# Side-chain changes in a minibinder against CHAP

The target is CHAP from Rhodospirillaceae.

Target sequence: MMRAFRSPSSLARVAGVAGLLGLAACAQQPSLPASPRMAVPPYPAQGFVWCVPYARYVSGLNLQGNARTWWDQAEGRYRRGREPRLGSVLVLRPSPRLPDGHVAVVTTLEGPRSLRVSHANWGWDGKTRGRVYENMPVVDASAANDWTEVRFLHPEIGSYGRSYAAYGFIHGD

Starting binder sequence: QPPDELDADEKRRLRELLDRNPTKREFLRLAEKLVERRKAKEGPAMTEEDTRIFVKKLEALREEYFDPDDDDQ

The two are predicted to dock like this:
């Protein structure tokens, strides 16, 4: 305890710097910037909502058919890439849980490995399937930070689930 | 407590475990304890059907966190 107070140079530097930084901090502390986000209009249908019709509605992409086919369909029609952008569509590869793949629309950008999606039919049981989930957190779990492996925050538990492989993002611009 | 809804304590325990990347066996041990806890808390009000629903809820979570082919160590 007493050794924590014994550095006079630390105290003197802190006092002097604090005085100057205090003035600078008051003058130079802007509001925190909001994460880039897009508004998501309410989906116009009730009942069971499939991921493809929902993603088409929110993104405006003119693509049809199973989610797993959207990546190849976009070639020559839309830009495809590994970088997320607001309004772009994240396309998951087929897997045992998602044999037809999955599509989700990027609605918030939060950081190099963090975004949120709005999507439908993500749930695991009869009660949660067919629902719309707005602004669900998603993290990039890939080693290279190239969004080839993603994890979704479980909305009930609040822990990120298992990893899913992704093709990347389809851009409507 | 509806049998297909986790209470706050159950969610907290599951979140704390799952944030540590547990083995499937560790998850199943917690799931068994949660079933026992729910039965003790609810008493006779928790029917056999309620138990099956609650167990199915926990099985759905297992599938969201563990590959069917995962081997426990």
């Amino acid at each position: 305890m007493m050794r924590a107070f014994r550095s006079p140079s630390s105290l003197a530097r802190v006092a002097g710097v604090a005085g100057l930084l205090g003035l600078a901090a008051c003058a130079q502390q802007p509001s925190l910037p909001a994460s880039p986000r897009m508004a998501v209009p309410p989906y116009p249908a009730q009942g069971f909502v499939w991921c493809v019709p929902y993603a088409r509605y929110v993104s405006g992409l003119n693509l049809q058919g199973n989610a797993r086919t959207w990546w190849d369909q976009a070639e020559g029609r839309y830009r495809r890439g590994r970088e997320p952008r607001l309004g772009s569509v994240l396309v998951l590869r087929p897997s045992p849980r998602l044999p037809d793949g999955h599509v989700a629309v990027v609605t918030t950008l939060e950081g190099p490995r963090s975004l949120r999606v709005s999507h439908a039919n993500w749930g695991w049981d009869g009660k949660t399937r067919g629902r719309v989930y707005e602004n669900m957190p998603v993290v990039d779990a890939s080693a290279a930070n190239d969004w080839t492996e993603v994890r979704f925050l479980h909305p009930e538990i609040g822990s990120y689930g298992r990893s899913y492989a992704a093709y990347g993002f389809i851009h409507g611009d | 407590q509806p049998p297909d809804e986790l209470d706050a304590d159950e969610k907290r325990r599951l979140r704390e475990l799952l944030d540590r990347n547990p083995t499937k066996r560790e998850f199943l041990r917690l799931a068994e304890k949660l079933v026992e806890r729910r039965k003790a808390k609810e008493g006779p009000a928790m029917t056999e059907e309620d138990t099956r629903i609650f167990v199915k809820k926990l099985e759905a979570l297992r599938e969201e966190y563990f590959d069917p082919d995962d081997d426990d160590q």

All structures and binding effects described here are computed predictions, not measurements.

## Round 1: Y65L

Y65L, in binder helix 3, gives a large predicted loss. The tyrosine lies against target H154, S159, Y160 and G161 and hydrogen-bonds to the S159 backbone. Leucine only grazes target G161 and R162, and a new contact between binder L18 and target S159 does not compensate. A broad ring probably covers this loop better than a branched chain can. The starting design remains the baseline.

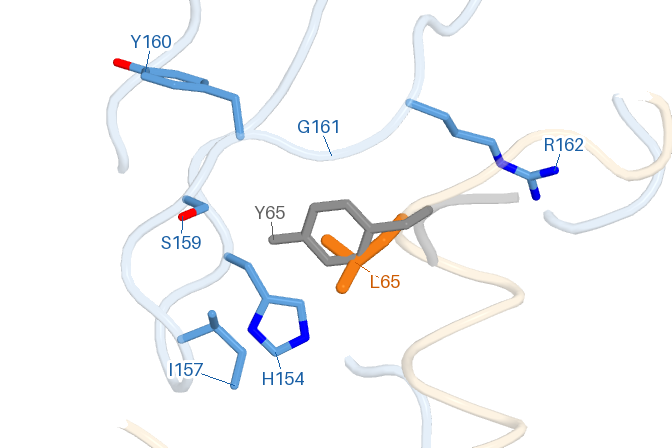
Y65L beside target H154, I157 and S159 to R162, with the old side chain gray, the new one orange and target residues blue. Each close-up shows one of several predicted models, with close polar atoms joined by dashes; the text counts only contacts that most of the models share.

## Round 2: K11I

With K11I in helix 1, predicted affinity is higher. Lysine hardly reaches target E156, whereas isoleucine rests against target I157, suggesting a benefit from burying nonpolar surface. K11I enters the baseline.

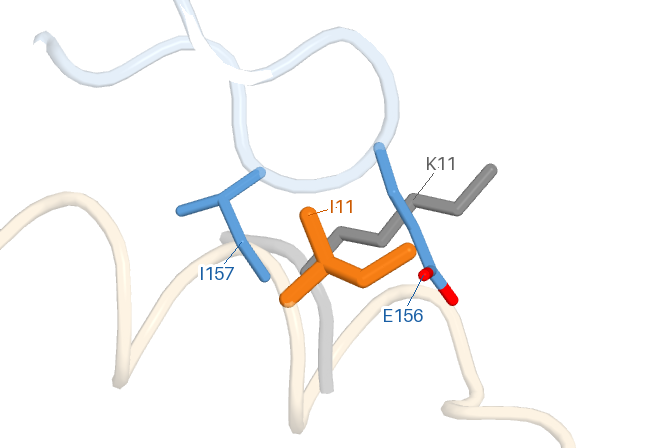
K11I with target E156 and I157.

## Round 3: E64A

E64A, in helix 3, is favored by the calculation. Glutamate contacts target R97, W124 and H154, forming a salt bridge with R97. Alanine retains only the W124 contact and a backbone-to-backbone hydrogen bond with target R162. Elsewhere, binder L6 meets target E156, and binder D67 loses its salt bridge to R162.

The cost of stripping water from a crowded carboxylate may exceed what its salt bridge returns. E64A joins K11I in the baseline.

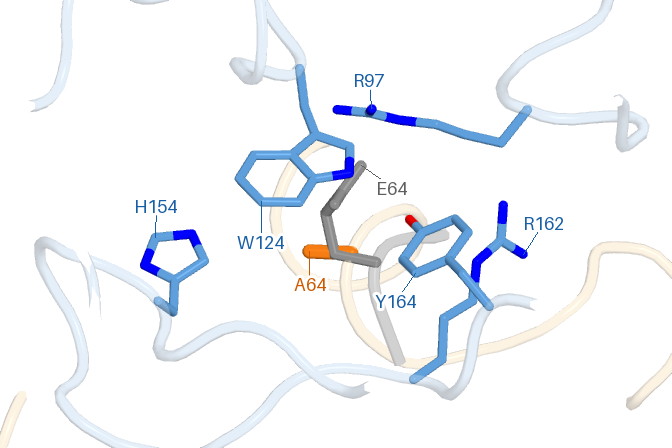
E64A among target R97, W124, H154, R162 and Y164.

## Round 4: N21K

The loop change N21K leaves predicted binding essentially unchanged. Asparagine makes little contact with target R151, and lysine brings a like charge close to it. Any repulsion seems small, perhaps because water screens the charges. The baseline keeps N21.

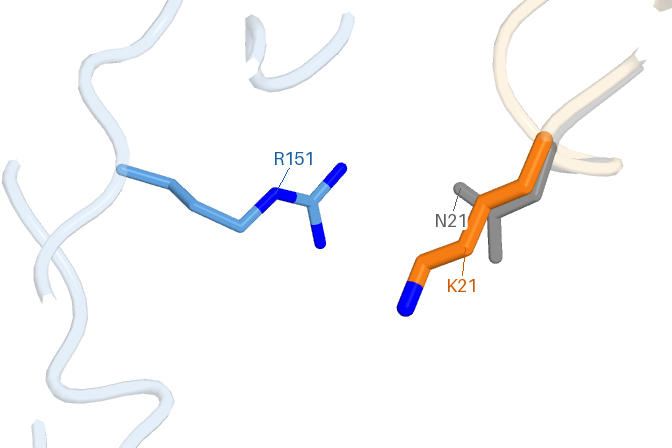
N21K near target R151.

## Round 5: L61E

Predicted affinity is far lower with L61E in helix 3. Leucine sits against target H154 and I157, while the variant cannot be placed reliably on the target. A likely reason is that a charge is poorly tolerated at this nonpolar contact. The change is dropped.

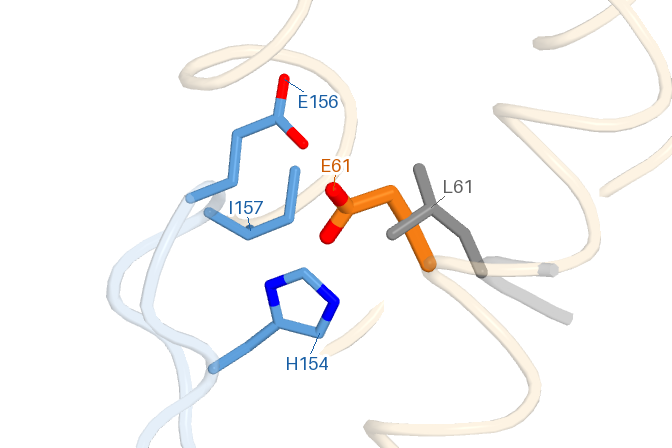
L61E laid onto the baseline pose, with target H154, E156 and I157.

## Round 6: N21K+L61I+Y65F

Together, N21K+L61I+Y65F give a predicted gain. Binder K21 again lies near target R151. I61 keeps the contact with target I157 but loses that with H154. F65 gives up the tyrosine's hydrogen bond, yet still covers target H154 and S159 to G161, and adds I157. The salt bridge from binder D67 to target R162 also returns.

Read alongside round 1, this suggests that the ring at position 65 matters more than the hydroxyl. No single change can take the credit, although N21K was neutral alone. All three pass into the baseline.

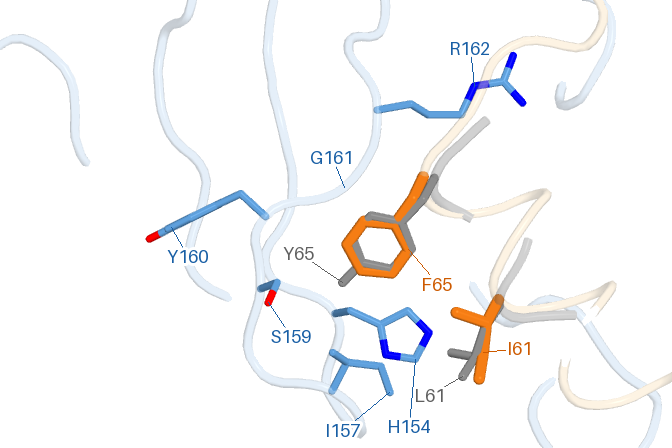
L61I and Y65F with target H154, I157 and S159 to R162.

## Round 7: L14Y+A64S+F66D

The L14Y+A64S+F66D variant is expected to be a much weaker binder. In the baseline, L14 in helix 1 touches target I157, A64 touches target W124, and the backbones of A64 and loop residue F66 hydrogen-bond to target R162. The variant has no dependable pose, so its contacts cannot reveal the cause. Added bulk at 14, polarity at 64 and charge at 66 are all candidates. None is kept.

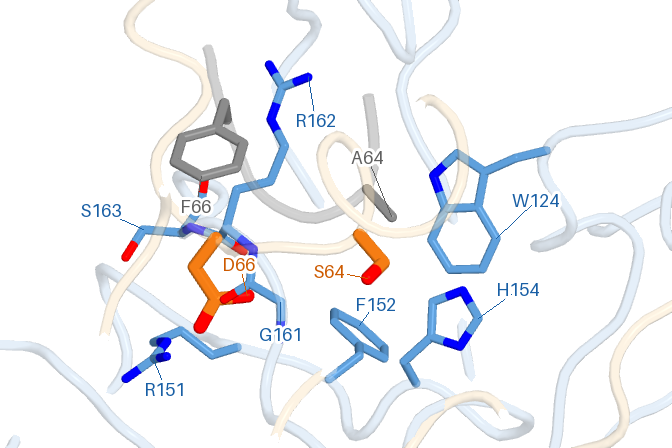
A64S and F66D laid onto the baseline pose, with target residues including W124, H154 and R162.

## Round 8: F66Q

F66Q, in the loop after helix 3, reduces predicted binding. Glutamine preserves the backbone hydrogen bond to target R162 and adds a hydrogen bond to target R97. Binder E63 gains a salt bridge to R97, and binder P68 settles against R162. Binder D67 trades its R162 salt bridge for a hydrogen bond to the target S163 backbone.

These contacts do not readily explain the loss, but they show that extra polar bonds need not help. F66 stays.

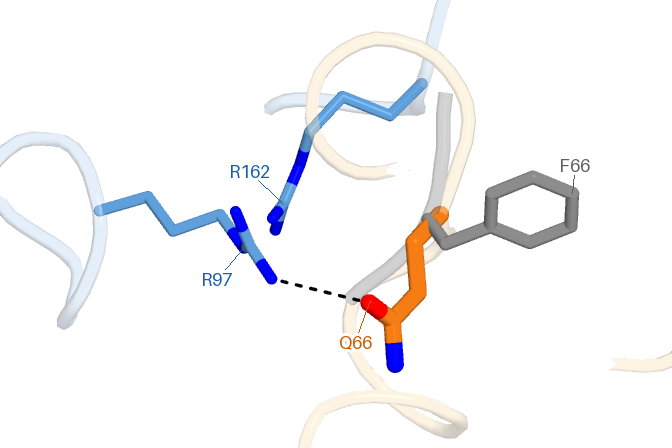
F66Q with target R97 and R162.

## Round 9: D67N

Predicted affinity is about the same with D67N, in the same loop. The salt bridge to target R162 gives way to a hydrogen bond and packing against that arginine. A neutral polar partner apparently serves about as well as a charged one. The baseline retains D67.

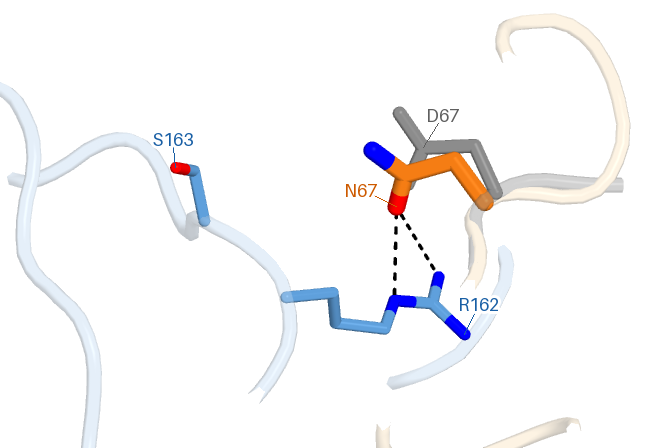
D67N beside target R162 and S163.

## Round 10: F65E

The calculation strongly disfavors F65E in helix 3. Phenylalanine spans target H154, I157 and S159 to G161, and with glutamate no convincing bound arrangement emerges. As with leucine, loss of the flat ring is a plausible cause, here probably compounded by the cost of burying a charge. F65 is retained.

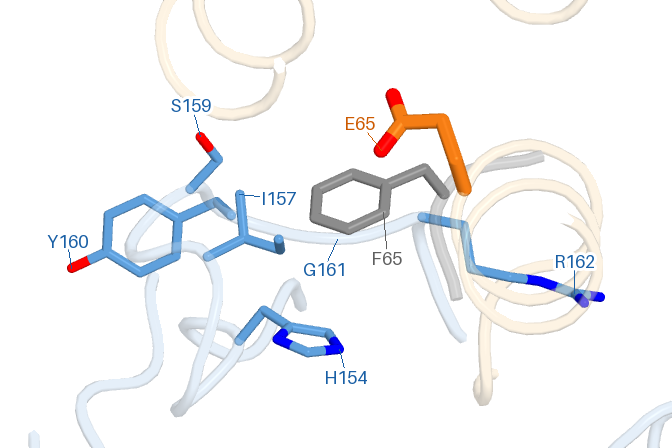
F65E laid onto the baseline pose, with target H154, I157 and S159 to R162.

## Round 11: A64I

A64I, in helix 3, brings a predicted loss. Isoleucine keeps alanine's contact with target W124 and its backbone bond to target R162, while also reaching target R97 and H154. Glutamate reached the same pair and likewise fared worse than alanine. Since one is nonpolar and the other charged, size may be their shared problem. Alanine remains.

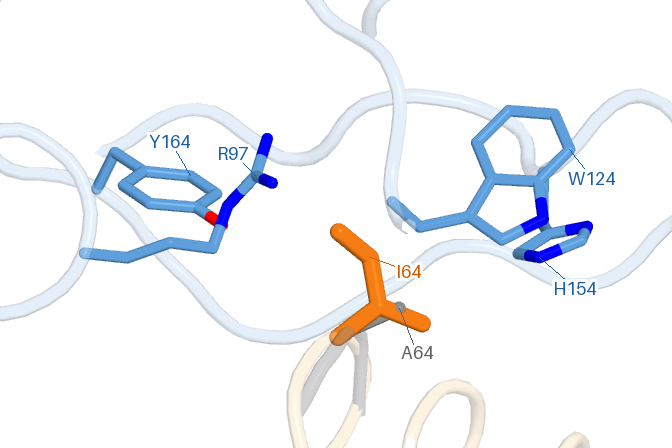
A64I among target R97, W124, H154 and Y164.

## Round 12: L18M

L18M, in helix 1, has little effect on predicted binding. Both side chains merely brush target I157 and S159, so exchanging one nonpolar residue for another probably alters little buried surface. The baseline stands.

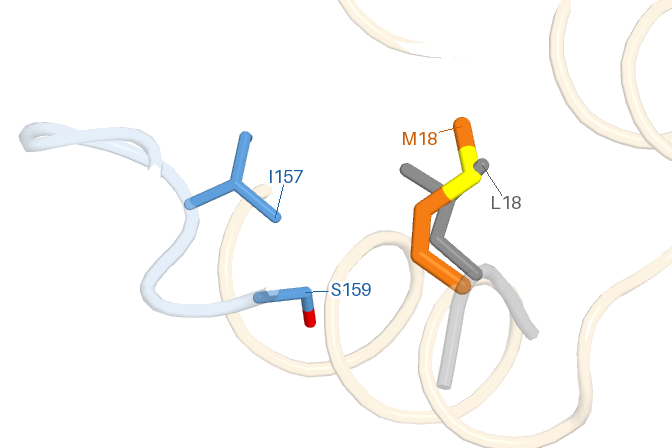
L18M near target I157 and S159.

## Round 13: D19H+E63L+D67Y

For D19H+E63L+D67Y, predicted affinity is lower. In helix 1, H19 maintains the hydrogen bond to target S159 and adds packing there. In helix 3, L63 loses the backbone hydrogen bond to target R162 and only skims that residue and W124. Binder Y67 replaces the R162 salt bridge with packing, and hydrogen-bonds to target S163.

The lost bonds to R162 may outweigh the additions, but the three effects cannot be separated. The set is discarded.

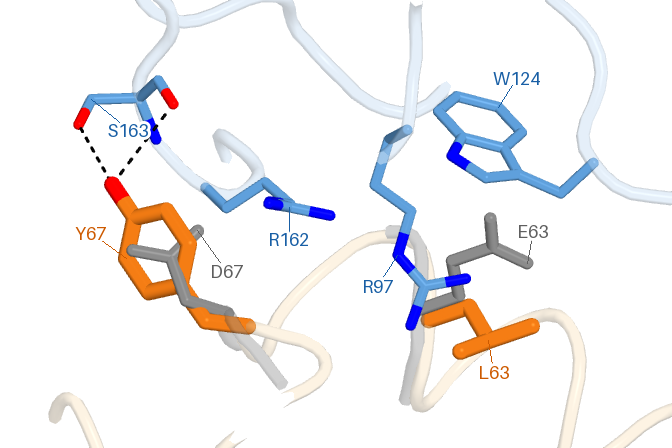
E63L and D67Y with target R97, W124, R162 and S163.

## Round 14: A60S

The calculation is largely indifferent to A60S in helix 3. Serine rests on target W124 as alanine does, although binder L6 loses contact with target E156. Either small side chain seems to fit, and the baseline keeps A60.

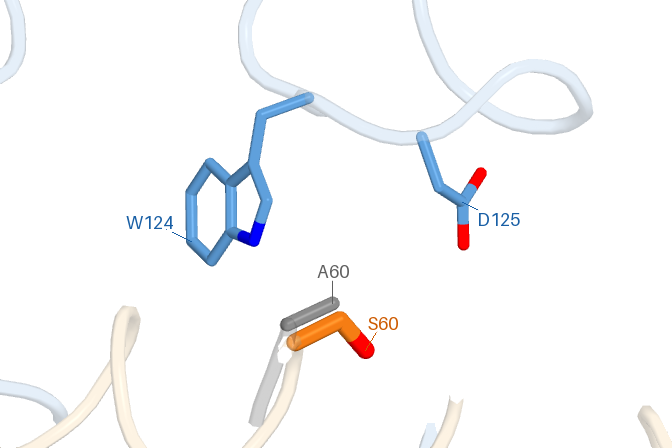
A60S beside target W124 and D125.

## Round 15: K21N+E32R+P68D

K21N+E32R+P68D yields no clear predicted gain or loss. N21 removes the like charge near target R151, and position 32 in helix 2 has no lasting target contact with either side chain. In the loop, D68 loses proline's faint contact with target R162. All three positions appear peripheral, and the changes are not carried forward.

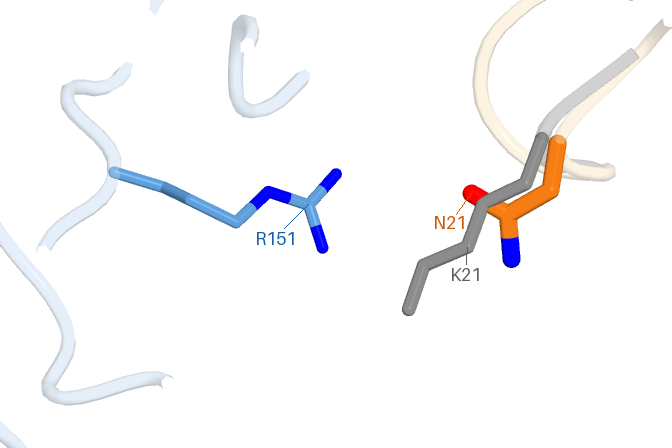
K21N near target R151.

## The design with K11I+N21K+L61I+E64A+Y65F

The best design is the baseline set in round 6. Its predicted affinity is far higher than that of the start, and its interface is modelled with confidence.

Final binder sequence: QPPDELDADEIRRLRELLDRKPTKREFLRLAEKLVERRKAKEGPAMTEEDTRIFVKKLEAIREAFFDPDDDDQ

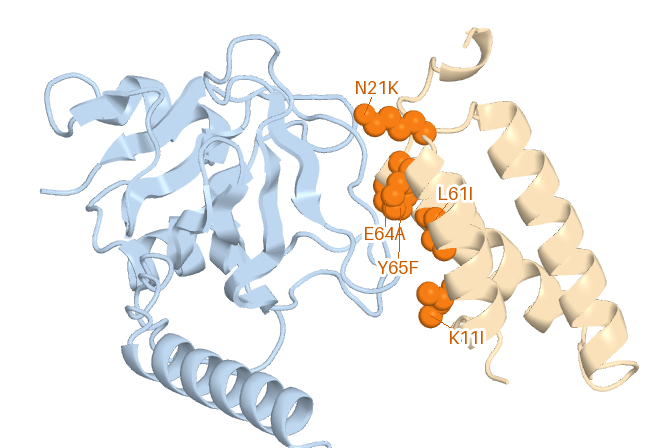
The final complex, with the target pale blue, the binder pale orange and side chains that differ from the start as orange spheres.

## What CHAP wants from a binder

The predictions favor nonpolar cover for the target loop from H154 to G161. This calls for an aromatic ring at binder position 65 and an aliphatic side chain at 61, with binder L14 and R15 also lying against target I157. Isoleucine is favored over lysine at 11, although its I157 contact is not evident in the final model.

Beside target W124, the predictions favor small side chains: alanine at binder position 64, and alanine or serine at 60. The binder backbone at 63, 64 and 66 holds target R162, helped by aspartate or asparagine at 67, and phenylalanine is preferred to glutamine at 66.

Polar contacts complete the modelled interface, though none of these is tested alone: binder D4 and E5 pair with target K127, binder K57 with target D125 and E156, and binder D19 with target S159.

The calculation disfavors glutamate at 61 or 65, loss of the ring at 65, and bulk at 64, even when the larger side chain reaches more of the target.